Reshaping a minibinder against a sigma-70 subunit

Our target is an RNA polymerase sigma-70 subunit from Limnohabitans, or possibly one domain of it. Sigma factors guide bacterial RNA polymerase to promoters.

Here is the target sequence: MTELPPSTLQHLLAQIGQQDFKAFERVYRHYHDRVFAFVLHMHADRADGEEITNDVFLTLAKNPMAYQGHARFSTWLLGIAKNKVFDRMRQRGRHVRTESVDENTWCAMADASGDVVTQALRHEKSLALDHCRDQLPLEQKQALYLAYYIDASVEVIAAEQQCPTGTVKSRLFNARQSMRRCLERWQGGVTP

And here is our starting binder, 63 residues long: MSPEEIQRKIELFLIKQLARRRGLSNPEISRERKREAIESLARRMMGIELTEEEIQEVLDYLQ

The predicted pose of the binder on its target:
């Protein structure tokens, strides 16, 4: 929740479009670490992650007015980053994701009761959050990040992951359950 | 500042940030190896060749 104020952001983006380097630098320094952290969690090694992150900001610099204000600016930036991550993964030997359809795992996405996972993802980085996320299978982590940080629908996630929507629903359910159990163990003083 | 000039300034700024994050400010890395890494980053990330002045500017930034 560290967005620049909307009027400030719109002013800075207009200034970038008018070739103002200082405006670019301010946006870069404010959003860089969030974009980089997201890219690393989406399955980029550190070197690729740094390159992808800078490419995101170069893309922004070339067309700052592409942002139309329909989503939070951070969400929009992470959408660009997501596209670049998946493009890289497809280029590295074309990873056709093996689809796993769990017929008995059609979980209601409407289970919002006491959602410690959603609150943890919204509020801050923490050692517990980092630890528990790193234990998720890659496809589950990606699905969770797309749904939560990009507000992507199940259909969008399925298209990105090249799998049926039922598989996405299972991934999201399992990811939330694994995260909840892990975070609860962390709160109970049990550290793996 | 012309569009080409600001674009180049942004590219150079991004190279500086990336070089620092990769640890190229480490004094144990020779200046020659730093230069090679900087040139490689410019080619991979922007498809550009840095001028000698720009390479020197990045090296000075890393001091």
């Amino acid at each position: 929740m560290t967005e620049l104020p909307p009027s400030t952001l719109q002013h800075l983006l207009a200034q970038i479009g008018q070739q103002d380097f200082k405006a670019f630098e301010r946006v870069y320094r404010h959003y860089h670490d969030r974009v980089f952290a997201f890219v690393l969690h989406m399955h980029a090694d550190r070197a690729d992650g740094e390159e992808i992150t800078n490419d995101v900001f170069l893309t922004l610099a070339k067309n700052p007015m592409a942002y139309q204000g329909h989503a939070r600016f951070s969400t929009w930036l992470l959408g660009i980053a997501k596209n670049k991550v998946f493009d890289r993964m497809r280029q590295r030997g074309r990873h056709v994701r093996t689809e796993s359809v769990d017929e008995n795992t059609w979980c209601a996405m409407a289970d919002a009761s006491g959602d410690v996972v959603t609150q943890a993802l919204r509020h801050e980085k923490s050692l517990a959050l980092d630890h528990c996320r790193d234990q998720l299978p890659l496809e589950q982590k990606q699905a969770l990040y797309l749904a939560y940080y990009i507000d992507a629908s199940v259909e969008v996630i399925a298209a990105e992951q090249q799998c049926p929507t039922g598989t996405v629903k299972s991934r999201l359910f399992n990811a939330r359950q694994s995260m909840r159990r892990c975070l609860e163990r962390w709160q109970g003083g049990v550290t793996p | 500042m012309s569009p080409e000039e600001i674009q180049r300034k942004i590219e150079l700024f991004l190279i500086k940030q990336l070089a620092r994050r990769r640890g190229l400010s480490n004094p144990e890395i020779s200046r020659e190896r730093k230069r090679e890494a900087i040139e490689s980053l410019a080619r991979r990330m922007m498809g550009i060749e840095l001028t000698e002045e720009e390479i020197q500017e990045v090296l000075d930034y890393l001091q």

The site is mostly helical. One side offers the target's aromatic F21, F24 and Y28, along with L58 and A61. The other is more polar, with H32, N54 and the acidic D48, E50 and E51. The binder lies across it mainly with its first helix, helped by its second. Every structure and outcome we discuss comes from computation, and none has been measured. We compare each mutant with the parent, meaning the best design up to that point.

We begin with Q7→E in the binder's first helix, and predicted affinity goes down. The glutamine only grazes the target's L58 and K62, whereas the glutamate forms a salt bridge with K62. That looks attractive, so the contacts do not explain the loss. We keep the glutamine.

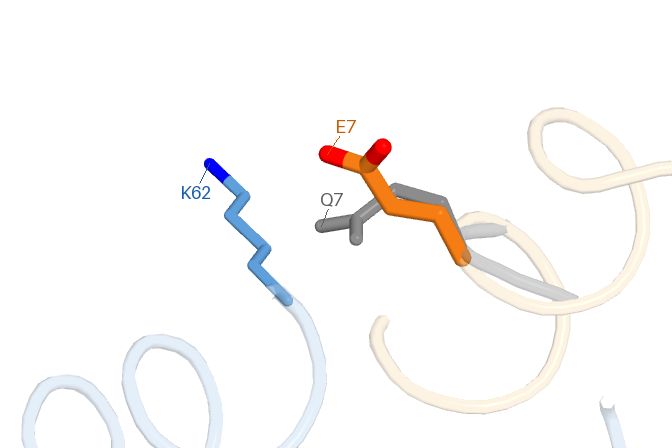
Q7→E beside the target's K62, with the old binder laid onto the new pose, the old side chain in gray, the new one in orange and the target in blue. Throughout, dashed lines are the polar contacts of just the one model drawn; the discussion ignores those that don't recur across predictions.

In this binder, I10→V is predicted to leave binding about the same. Isoleucine rests against the target's F21 and F24, and valine keeps both while also touching A61. This greasy patch seems content with either branched side chain, and the parent stays.

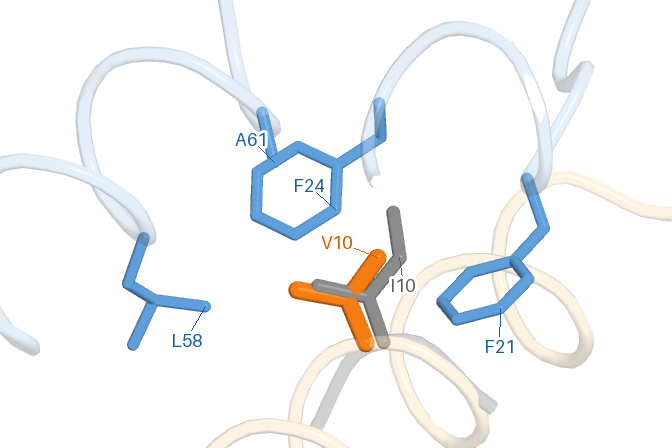
I10→V among the target's F21, F24, L58 and A61.

The mutant combining I10→L and L14→F is predicted to underperform the parent by a wide margin. In the parent, I10 meets the target's F21 and F24, and L14 meets Y28, N54 and L58. The mutant cannot be placed on the target with confidence. A change of branching and a bulky ring may crowd this face of the helix, but we cannot blame either separately. We drop both.

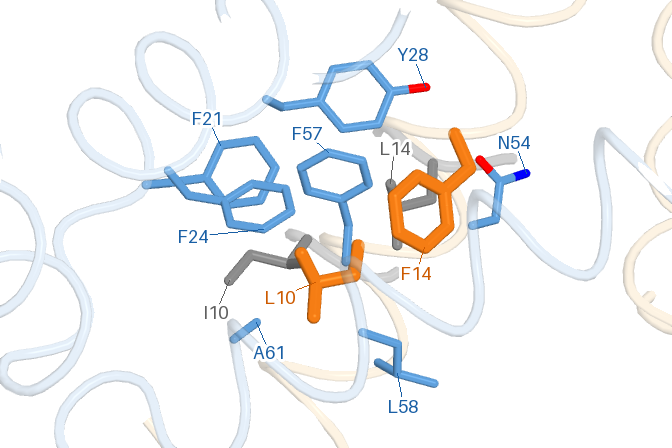
I10→L and L14→F with the target's F21, F24, Y28, N54, F57, L58 and A61.

Under R21→H, the binder's predicted affinity falls. Its arginine lies against the target's H32 and hydrogen-bonds to it, while histidine gives that up and touches E50. The shorter side chain probably lacks the reach, so arginine remains.

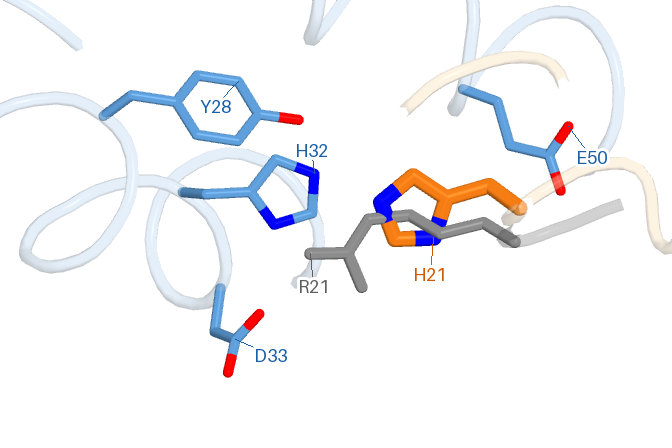
R21→H near the target's Y28, H32, D33 and E50.

For L18→T together with M46→F, predicted affinity is sharply up. In the first helix, leucine sits against the target's acidic E50, whereas threonine makes a hydrogen bond to N54. In the second, methionine hardly reaches the target's L58, whereas phenylalanine settles against it, and the binder's L14 loses its own contact there. Plausibly, a hydroxyl suits the polar spot and a ring suits the greasy one, though we cannot divide the credit. This mutant becomes the parent.

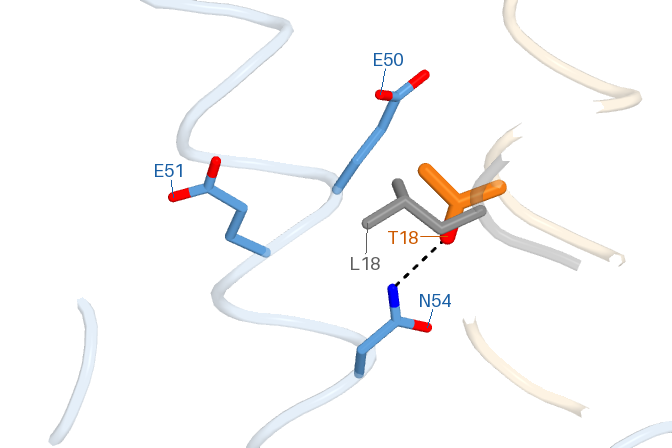
L18→T beside the target's E50, E51 and N54.

Making both S2→Y and R21→Y is predicted to reduce binding greatly. The binder's S2, in the loop at its start, only brushes the target's Q19, while its R21 now hydrogen-bonds to both Y28 and H32. With the tyrosines, no reliable bound arrangement emerges. Losing the arginine is a reasonable suspect, given the histidine result, but position 2 may contribute. Neither mutation is kept.

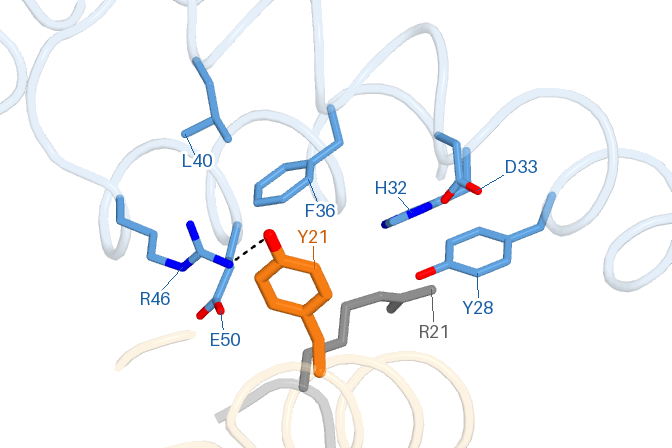
R21→Y with the target's Y28, H32, D33, F36, L40, R46 and E50.

The I6→F mutant outperforms the parent in the prediction. Near the start of the first helix, isoleucine touches the target's Q19 and F21. Phenylalanine holds on to those and extends to I16 and D20. The broader ring appears to fill space where the target's loop meets its helices, and we carry it forward.

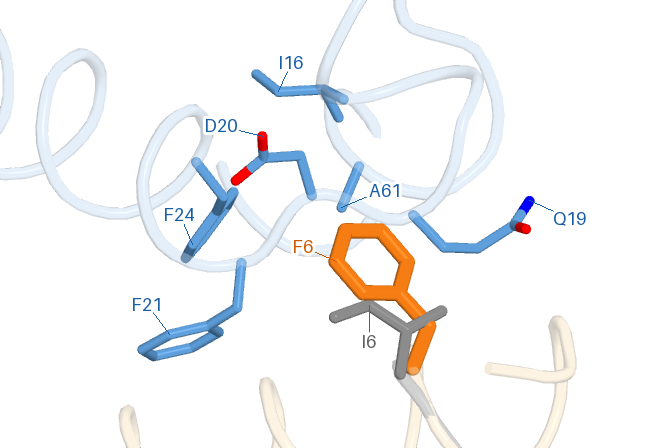
I6→F among the target's I16, Q19, D20, F21, F24 and A61.

With F13→Q, the modelled affinity drops steeply. This phenylalanine, midway along the first helix, lies against the target's F21, F24, E25, Y28 and R29. Glutamine offers just a hydrogen bond to E25. Elsewhere the binder gains some contacts, including I10 with the target's L58 and A61, but T18 and R22 lose their packing against E50, and F6 leaves D20. A hydrogen bond seems a poor trade for a ring nestled among aromatics, so F13 stays.

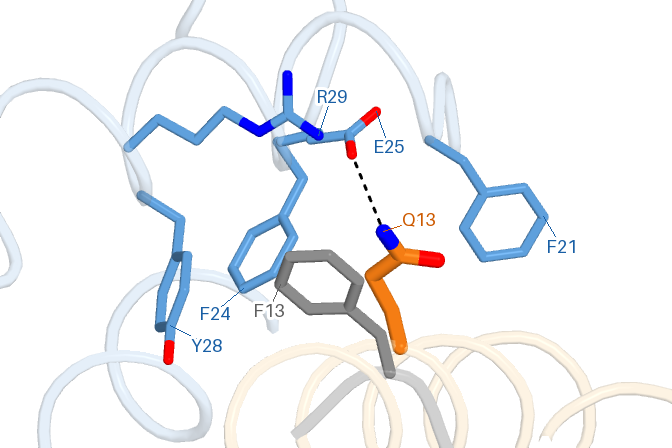
F13→Q with the target's F21, F24, E25, Y28 and R29.

For M45→H, in the second helix, predicted affinity is up. Methionine here only skims the target's E51 and N54. Histidine lies against E50 and E51 and hydrogen-bonds to N54, so a compact ring seems to sit better on this surface. The binder's I10 also picks up the target's L58 and A61, and its R44 shifts its packing from E51 to A47. This is our new parent.

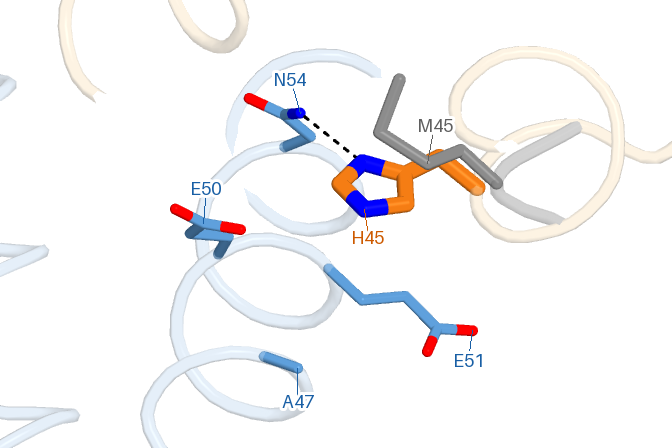
M45→H beside the target's A47, E50, E51 and N54.

Pairing I10→V with R22→K is predicted to make little difference to binding. Valine keeps the target's F21, F24 and A61 but lets go of L58. Lysine finds no lasting partner, where arginine had a salt bridge with the target's E50. The binder's R21 now bridges to E50, which may compensate. We keep the parent.

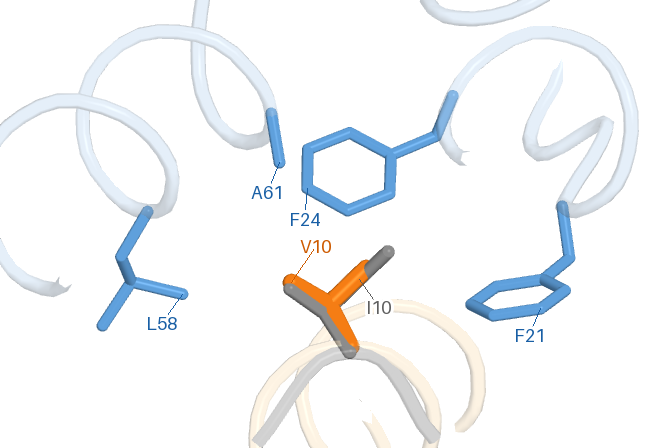
I10→V among the target's F21, F24, L58 and A61.

The H45→F mutant roughly matches the parent in predicted binding. Phenylalanine covers the same target residues, E50, E51 and N54, without the hydrogen bond, and the binder's F46 loses touch with N54. This suggests that histidine's advantage over methionine owes more to a ring's shape than to that bond. Histidine stays.

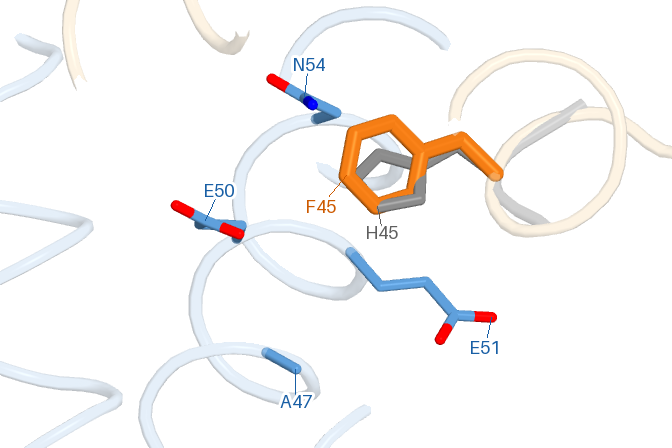
H45→F beside the target's A47, E50, E51 and N54.

Under P3→F, computed affinity hardly moves. Proline, at the tip of the first helix, scarcely meets the target's Q19. Phenylalanine leans on K62, but the binder's Q7 loses that same contact. We seem to have swapped one peripheral contact for another, and the parent stands.

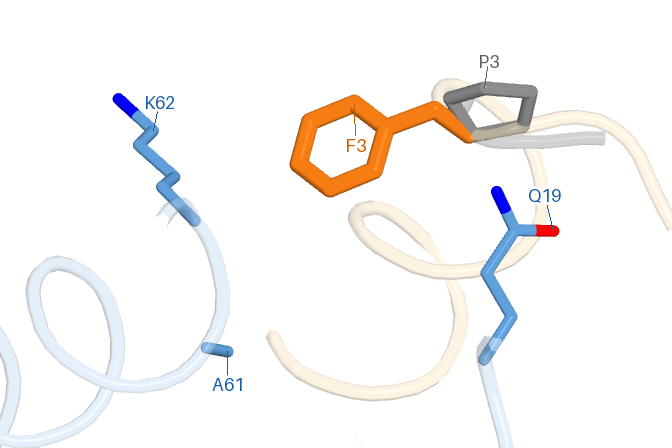
P3→F near the target's Q19, A61 and K62.

With F46→Y, predicted affinity is down. Phenylalanine touches the target's N54 and L58, and tyrosine retains only L58. The binder's Q7 also slips off K62, and its I10 off L58 and A61. The added hydroxyl may be awkward in this snug spot, although that is an inference. We keep phenylalanine.

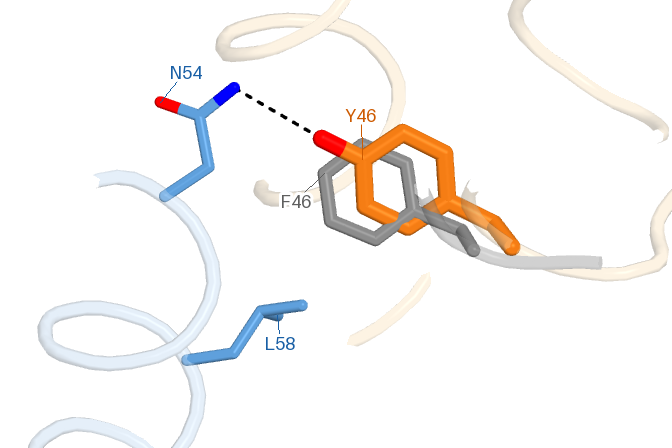
F46→Y beside the target's N54 and L58.

In this binder, L14→Q leaves modelled binding essentially unchanged. Like leucine, glutamine sits against the target's Y28 and N54, and it adds a hydrogen bond to the backbone of N54. The Q7 and I10 contacts lost with the tyrosine disappear here too, so they are unlikely to explain that result alone. Position 14 evidently tolerates a polar side chain of similar size, but we stay with leucine.

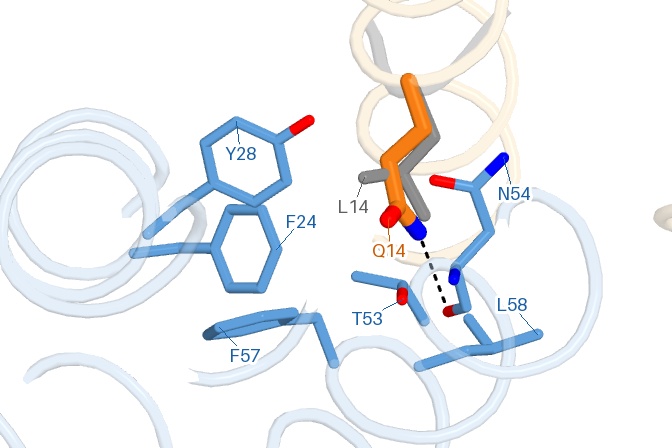
L14→Q among the target's F24, Y28, T53, N54, F57 and L58.

The mutant carrying L14→N and T18→Y falls far below the parent in predicted binding. Asparagine keeps the target's N54 but not Y28. Tyrosine touches E50, as threonine does, but forfeits the hydrogen bond to N54. The binder's R21 also loses its bond to Y28 and gains a salt bridge with E50. One side chain may be too short and the other too large, but we cannot separate their effects. Both are discarded.

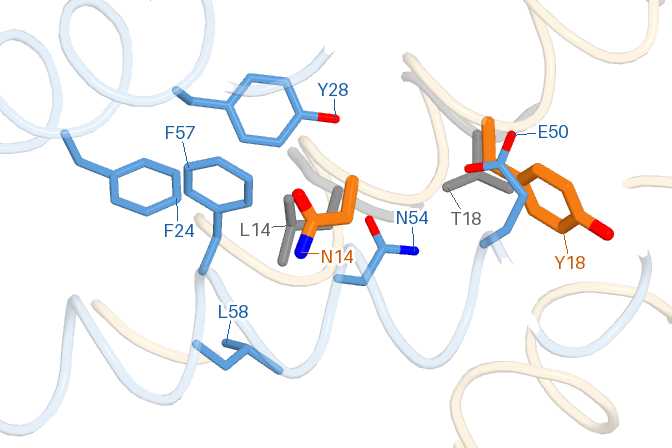
L14→N and T18→Y with the target's F24, Y28, E50, N54, F57 and L58.

The best design therefore carries I6→F, L18→T, M45→H and M46→F. It is predicted to bind far better than the starting binder, and its interface is modelled with confidence.

Here is its sequence: MSPEEFQRKIELFLIKQTARRRGLSNPEISRERKREAIESLARRHFGIELTEEEIQEVLDYLQ

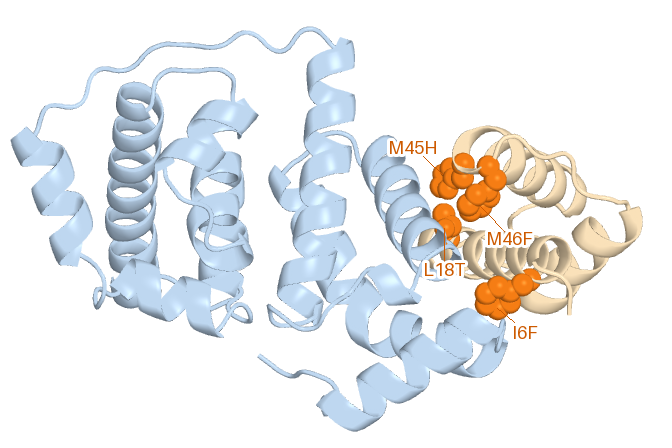
The final complex, with the target in pale blue, the binder in pale orange and the side chains that differ from the start as orange spheres.

So what does this target want? Over its aromatic patch, the predictions favor phenylalanine at binder positions 13 and 6, with isoleucine or valine at 10. Position 14 takes leucine or glutamine against the target's Y28 and N54. Toward the polar side, they favor arginine at 21, reaching the target's Y28 and H32, and a ring at 45, either histidine or phenylalanine. They also favor threonine at 18, bonding to the target's N54, paired with phenylalanine at 46 on L58. The binder's R22 and R44 meet the acidic residues, though neither has been tested alone.

The predictions argue against glutamine at 13, histidine at 21, tyrosine at 46 and glutamate at 7, and against the paired changes that put large rings at 14, 18 or 21. Above all, they favor side chains that fit the surface, since a new hydrogen bond or salt bridge does not by itself assure better predicted binding.